# Fitting a minibinder to a helical surface of a mobilization protein

The surface this binder covers is mostly helical, a stretch of leucine, isoleucine and aromatic side chains mixed with polar and charged ones. It belongs to a mobilization protein from the Terrabacteria group.

Target sequence: MRKRNIKINIFLNKIEKKMLIEKFNKAKLSQFDFIRKLINDYTKDDVIKNNLEEKLQLLKIVGDLYLLKKQIDFLNYSDYSNFITKQIRNIHNIINQTQK

The binder has 89 residues and meets this surface mainly through its second helix.

Starting design: DESEKRKELLIRKAEKLKRALEKTDDPERKKKLLPLLVLVKIALAYVIAGKVDEEIEELIETVLELAKDFDLEDVDEEAMEVAEAFDEQ

A model of the two together, with the target as the first chain:
Amino acid sequence: MRKRNIKINIFLNKIEKKMLIEKFNKAKLSQFDFIRKLINDYTKDDVIKNNLEEKLQLLKIVGDLYLLKKQIDFLNYSDYSNFITKQIRNIHNIINQTQK
Amino acid sequence: DESEKRKELLIRKAEKLKRALEKTDDPERKKKLLPLLVLVKIALAYVIAGKVDEEIEELIETVLELAKDFDLEDVDEEAMEVAEAFDEQ
Repeated sequence: MRKRNIKINIFLNKIEKKMLIEKFNKAKLSQFDFIRKLINDYTKDDVIKNNLEEKLQLLKIVGDLYLLKKQIDFLNYSDYSNFITKQIRNIHNIINQTQK
Repeated sequence: DESEKRKELLIRKAEKLKRALEKTDDPERKKKLLPLLVLVKIALAYVIAGKVDEEIEELIETVLELAKDFDLEDVDEEAMEVAEAFDEQ
């Protein structure tokens, strides 16, 4: 297909727009050529690599929160301990979102 | 880029708070510092996950504002170096 006649509208926030402009300028491509290149080049492996690094960082934070919870429990600071437990569960749910 | 700067700021504040916790044996100071470090770590987790909505933006702003009050109570290592250079003049 050599003709381009399909239009897609996307709303971006201010940060997303700035990032898009910076990226296509660094690539020395027009905005449209940059988007087409991303469509052609996007691979599942890039997504998996980024997700793994984020999962490892999040798991480290969960471990840190468990250790901090132990210190807070020792100080008998019960309201904060419950808050930490809730946040650990939320972070675990985020980590597991990409499963299956 | 702005998301990466925010991540780095939260990491730096977490390290300052961790060092302050290691230096103190005062239970009342630990009761102030532990909740703040927890909030910084939680904010960092949401930034890493890309899950920053309006509530998380408010959390980040609140945490960083509270960390300023802590920084005023403790002299950070960079401020000490500047003060020592001033003293040598």

All structures and binding effects here are predictions, not experimental findings. Each step makes replacements in the parent sequence, the best binder so far.

## Step 1

Binder Tyr46 hydrogen-bonds to target Gln87 and touches Ile94, while binder Ile48 lies against target Glu54, Gln57 and Leu58. What happens with glutamate in place of Tyr46 and tyrosine in place of Ile48?

Result: Computed binding goes down. Glu46 holds no steady contact, Tyr48 trades target Glu54 for Ile61, and the binder shifts. Losing the Tyr46 contacts may matter, but either replacement could be responsible.

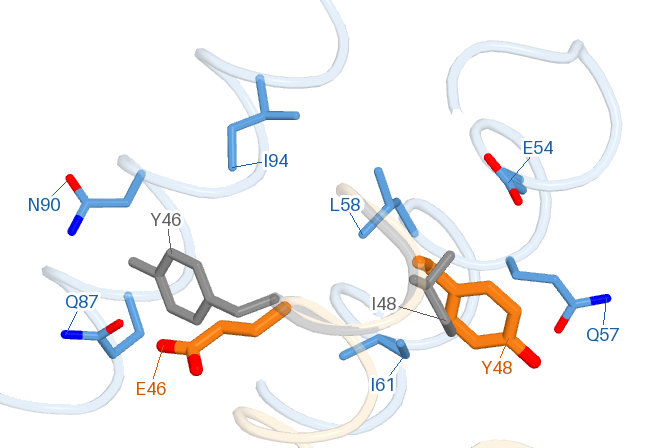
Glu46 and Tyr48 (orange) replace the old side chains (gray) near target Gln57, Ile61, Gln87 and Ile94 (blue). Throughout, dashed lines are the polar contacts of just the one model drawn; some don't hold up in repeat predictions, and the text doesn't count them.

## Step 2

On the second helix, Leu34 touches target Gln71 and Ile72, and Leu44 touches target Ile61. How does phenylalanine fare in place of both?

Result: The design is predicted to bind far worse, and the binder cannot be placed reliably. One or both rigid rings may be too bulky.

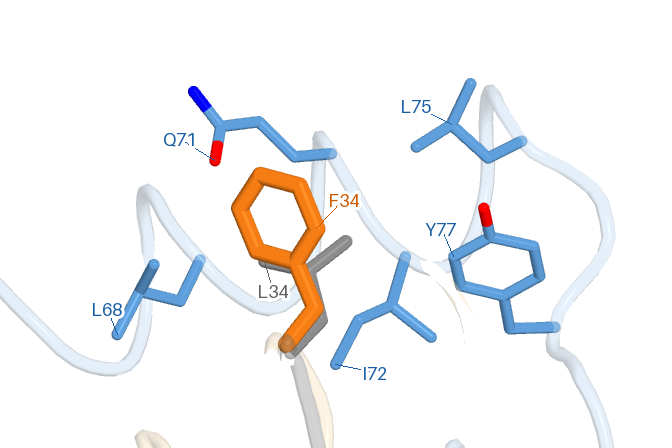
Phenylalanine in place of Leu34, near target Gln71 and Ile72.

## Step 3

Binder Leu34 rests on target Gln71 and Ile72, and binder Leu39 on target Phe83. What about alanine in place of Leu34 and tyrosine in place of Leu39?

Result: The calculation disfavors the pair. Ala34 keeps only target Ile72, while Tyr39 touches target Tyr80 and Phe83. The added aromatic contact may not repay the packing lost at position 34.

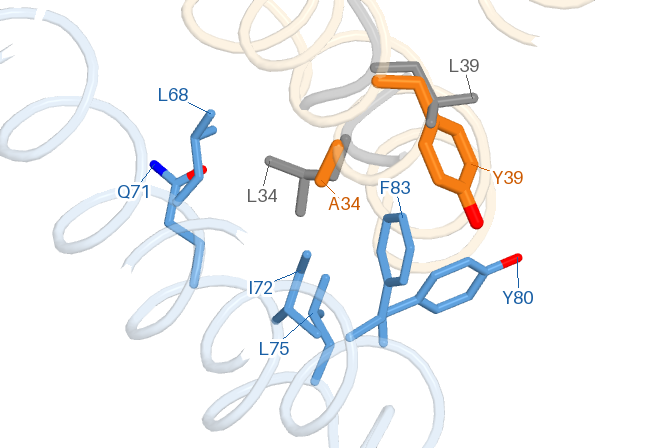
The Ala34 and Tyr39 replacements, with target Gln71, Ile72, Tyr80 and Phe83.

## Step 4

Ile42, midway along the second helix, sits against target Leu65, Phe83 and Gln87, and binder Ala49 meets target Ile94. What does methionine in place of each do?

Result: By the model, this design is far less likely to bind. No dependable arrangement emerges, so contacts cannot explain it, though the longer chains may crowd the interface.

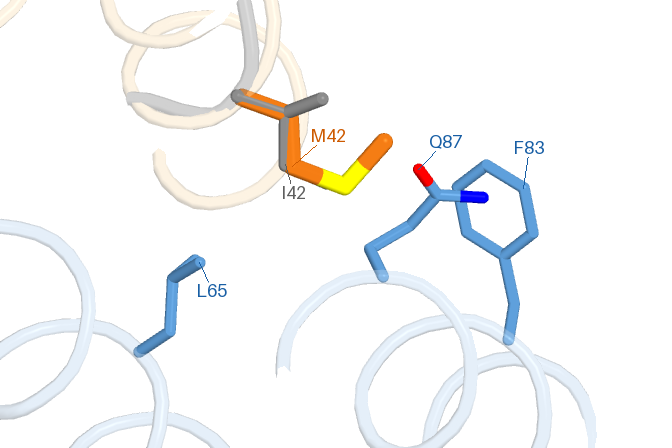
Methionine in place of Ile42, among target Leu65, Phe83 and Gln87.

## Step 5

Binder Tyr46 engages target Gln87 and Ile94, whereas Ala67, in the binder's third helix, has no lasting target contact. What follows from alanine in place of Tyr46 and leucine in place of Ala67?

Result: The replacements are predicted to impair binding. Neither new residue touches the target steadily. The missing ring and hydrogen bond are a plausible cause, although Leu67 could act indirectly.

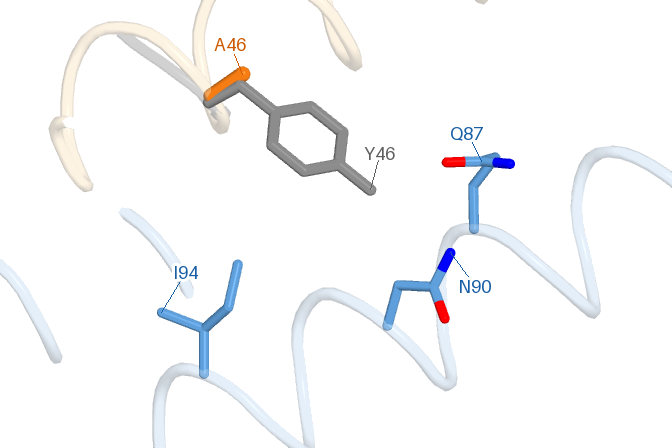
Alanine in place of Tyr46, near target Gln87, Asn90 and Ile94.

## Step 6

Binder Tyr46 still meets target Gln87 and Ile94, and binder Ile48 meets target Glu54, Gln57 and Leu58. What if glutamate in place of Tyr46 comes with valine in place of Ile48?

Result: Computed binding drops steeply, leaving no trustworthy placement. Only position 48 differs from step 1, suggesting that alongside Glu46, the small valine supplies less useful packing than tyrosine.

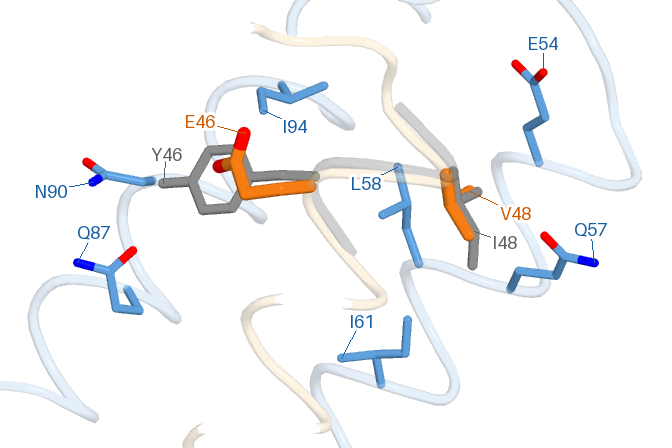
The Glu46 and Val48 replacements, with target Gln57, Leu58, Gln87 and Ile94.

## Step 7

Asp1, at the binder's tip, has no steady target partner, while binder Val38 lies on target Leu68 and Ile84. How do proline in place of Asp1 and isoleucine in place of Val38 compare?

Result: Predicted binding is about the same, and the parent sequence stays. Ile38 additionally reaches target Ile72, binder Ala49 gains target Leu58, and binder Asp76 hydrogen-bonds to target Tyr80. The extra carbon seems to fit, but more contacts need not mean a better design.

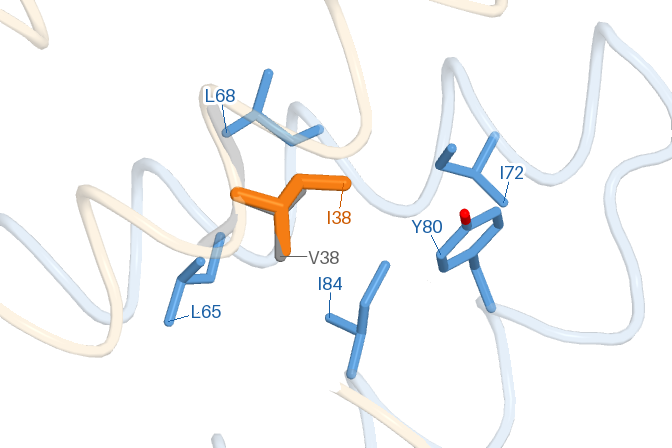
Isoleucine in place of Val38, near target Leu68, Ile72 and Ile84.

## Step 8

Glu2, in the binder's first helix, makes no steady contact, while binder Ile42 touches target Leu65, Phe83 and Gln87. What comes of glutamine in place of Glu2 and tyrosine in place of Ile42?

Result: The calculation strongly disfavors this design and leaves its position uncertain. Together with step 4, this hints that position 42 has little room for longer side chains.

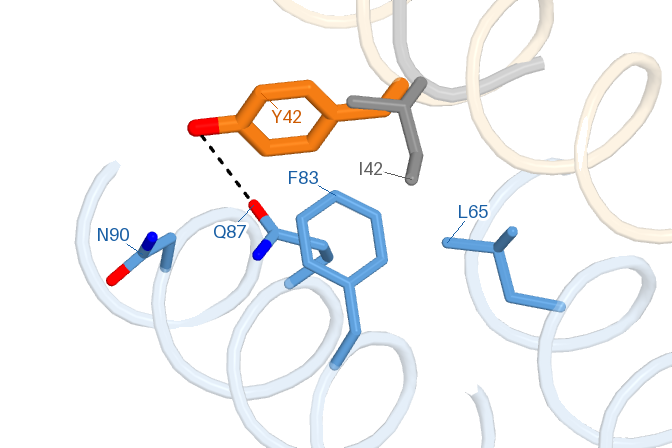
Tyrosine in place of Ile42, with target Leu65, Phe83 and Gln87.

## Step 9

Binder Val38 contacts target Leu68 and Ile84, and binder Leu44 contacts target Ile61. What is the effect of tyrosine in place of Val38 and tryptophan in place of Leu44?

Result: Much worse binding is predicted, with no reliable structure for the complex. Large rings may hold the helices apart.

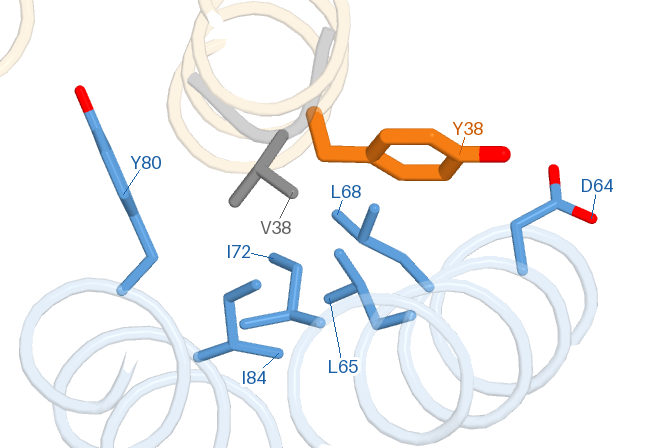
Tyrosine in place of Val38, near target Leu68 and Ile84.

## Step 10

Late in the second helix, Ala45 touches target Ile61 and Ile91, and Ala49 touches target Ile94. How about glycine in place of Ala45 and leucine in place of Ala49?

Result: The model finds this design less likely to bind. Gly45 only grazes the target, while Leu49 reaches target Leu58, Ile91 and Ile94. Binder Val38 and Lys41 gain packing, but Ile42 loses target Phe83 and Tyr46 loses target Ile94. Glycine may leave a gap and loosen the helix.

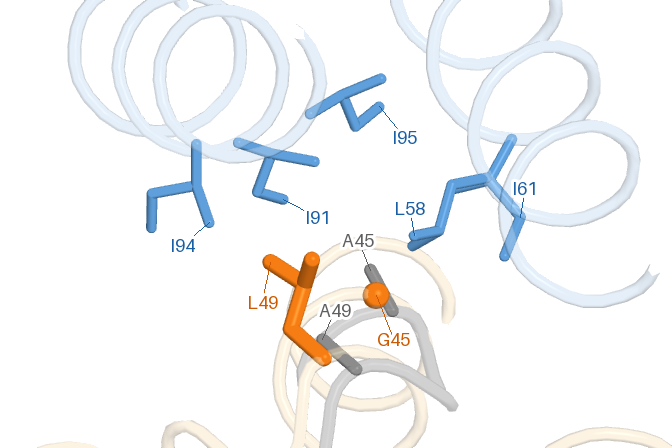
The Gly45 and Leu49 replacements, with target Leu58, Ile61, Ile91 and Ile94.

## Step 11

Binder Leu37 leans on target Leu68, and binder Ile48 on target Glu54, Gln57 and Leu58. What happens with glutamine in place of Leu37 and methionine in place of Ile48?

Result: Computed binding falls. Gln37 keeps target Leu68, and Met48 exchanges target Glu54 for Ile61. Binder Tyr46 gains target Ile91, but binder Ile42, Ala45 and Ala49 lose target Phe83, Ile61 and Ile94, respectively. Looser packing, or a polar amide against leucine, could explain the fall.

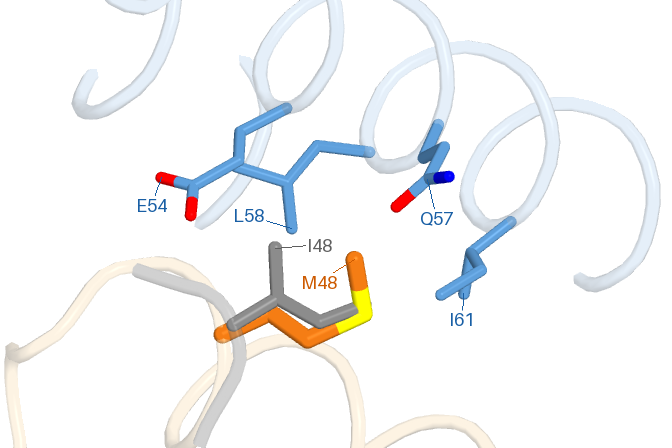
Methionine in place of Ile48, near target Glu54, Gln57, Leu58 and Ile61.

## Step 12

Lys7, in the binder's first helix, brushes target Gln57, and binder Leu34 touches target Gln71 and Ile72. What do methionine in place of Lys7 and tryptophan in place of Leu34 do?

Result: They are predicted to impair binding severely, and the binder finds no convincing position. As in step 2, a ring at position 34 may fit poorly, though neither step tests it alone.

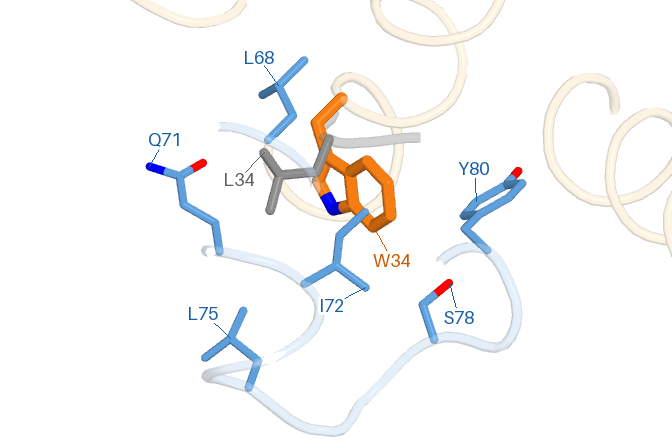
Tryptophan in place of Leu34, near target Gln71, Ile72 and Leu75.

## Step 13

Binder Lys41 forms a salt bridge with target Asp64 but lies near the like-charged target Lys60. Asp76, in the binder's fourth helix, has no steady contact. How do leucine in place of Lys41 and asparagine in place of Asp76 fare?

Result: The design is predicted to bind better and becomes the parent sequence. Leu41 rests against target Leu65, and Asn76 forms hydrogen bonds with target Tyr77 and Tyr80. Binder Lys18 now pairs with target Asp64, and binder Val38 gains target Leu65 and Phe83, although Tyr46 loses target Gln87 and Ile94. Leucine may relieve repulsion and add nonpolar packing while another lysine supplies the salt bridge, but Asn76 could contribute as much.

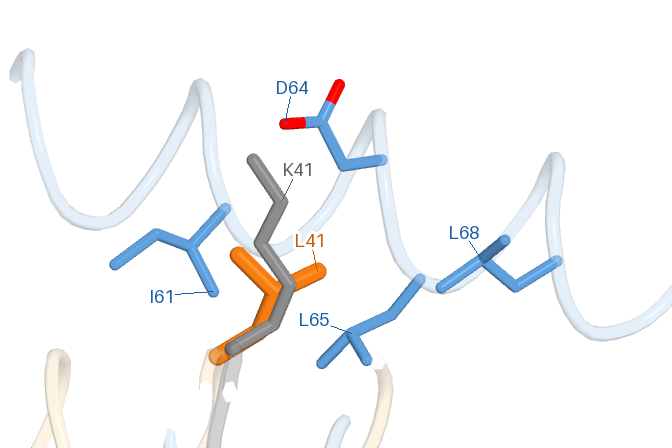
Leucine in place of Lys41, near target Asp64 and Leu65.

## Step 14

Binder Leu39 and Ile42 both touch target Phe83, and Ile42 also meets target Gln87. What follows from glycine in place of Leu39 and alanine in place of Ile42?

Result: Computed binding goes down sharply. Gly39 has no steady contact, and Ala42 only skims target Gln87. Contacts elsewhere rearrange, with binder Tyr46 regaining target Ile94 and binder Pro35 losing target Tyr77. Stripping nonpolar packing from target Phe83 is the likely cost.

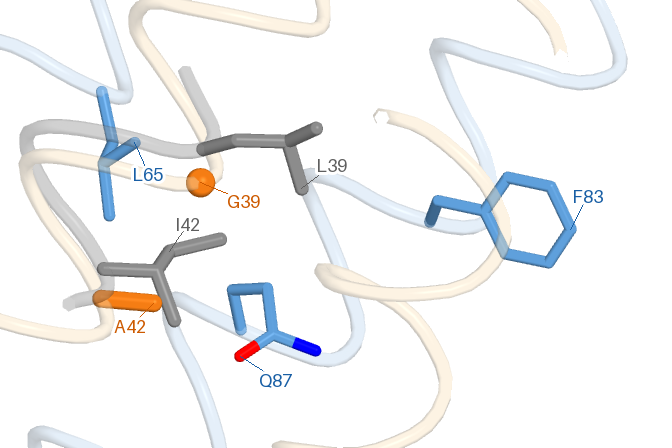
The Gly39 and Ala42 replacements, with target Leu65, Phe83 and Gln87.

## Step 15

On the second helix, Lys31 lies against target Tyr77 and Leu44 against target Ile61. What about methionine in place of Lys31 and proline in place of Leu44?

Result: Binding is far less likely, by the model, and no clear placement emerges. Proline lacks the backbone hydrogen that helical bonding needs, so it may disrupt the main binding helix.

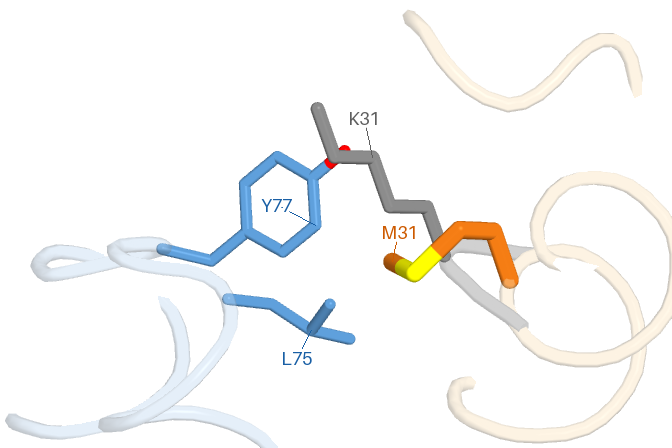
Methionine in place of Lys31, near target Leu75 and Tyr77.

## Step 16

Binder Ala45 touches target Ile61 and Ile91, while the binder's terminal Gln89 has no steady partner. What comes of valine in place of Ala45 and leucine in place of Gln89?

Result: The calculation favors the pair, and both are carried forward. Val45 keeps its partners and adds target Leu58, while Leu89 makes no lasting contact. Binder Lys31 gains a backbone hydrogen bond with target Tyr77, and binder Asp87 trades a hydrogen bond to target Gln87 for a salt bridge with Lys86. Binder Val38 loses target Leu65, and Asn76 its bond to target Tyr80. Valine plausibly fills spare nonpolar space, though its effect is not isolated.

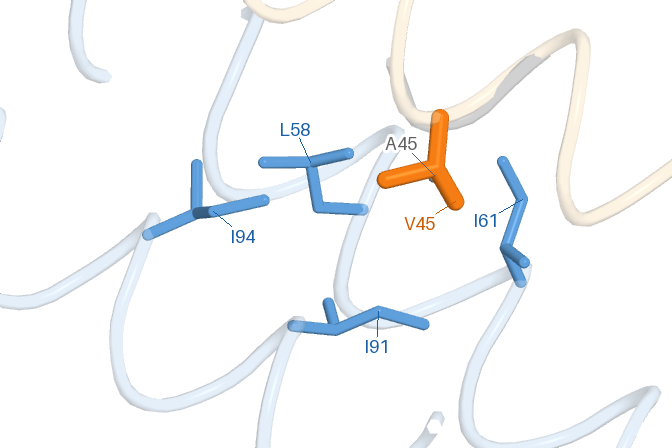
Valine in place of Ala45, among target Leu58, Ile61 and Ile91.

## The final design

The best design comes from step 16 and carries Leu41, Val45, Asn76 and Leu89. It is predicted to bind far better than the start, with a confidently modelled interface.

Final sequence: DESEKRKELLIRKAEKLKRALEKTDDPERKKKLLPLLVLVLIALVYVIAGKVDEEIEELIETVLELAKDFDLEDVNEEAMEVAEAFDEL

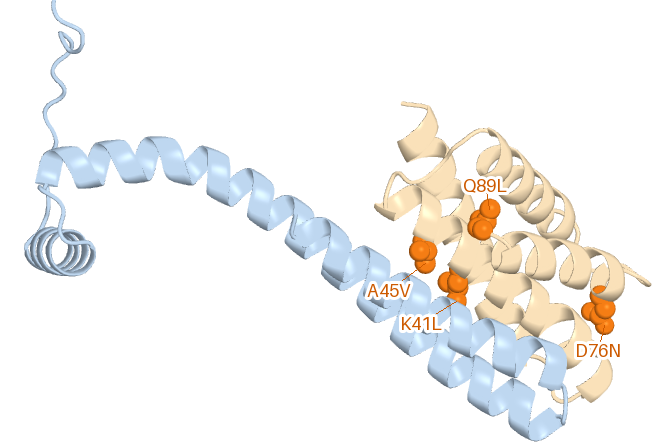
The final complex, with the target pale blue, the binder pale orange and side chains that differ from the start as orange spheres.

## What this target wants from a binder

The predictions favor an intact second helix with a mostly aliphatic face. Binder Leu34, Leu37 and Val38 cover the region around target Leu68 and Ile72. Binder Leu39, Leu41 and Ile42 cover target Leu65 and Phe83, and binder Leu44, Val45, Ile48 and Ala49 cover target Leu58, Ile61, Ile91 and Ile94. The fourth helix adds packing around target Phe83.

Around this core, the favored design pairs polar groups: binder Lys18 with target Asp64, Tyr46 with target Asn90, Asn76 with target Tyr77, and Asp87 with target Lys86.

Because replacements come in pairs, advice on single positions is inference. The predictions lean against rings at binder positions 34, 38, 42 and 44, against glycine or proline within the second helix, and against shrinking Ile42 or giving up Tyr46. They favor closely fitting nonpolar side chains, including leucine at 41 and valine at 45.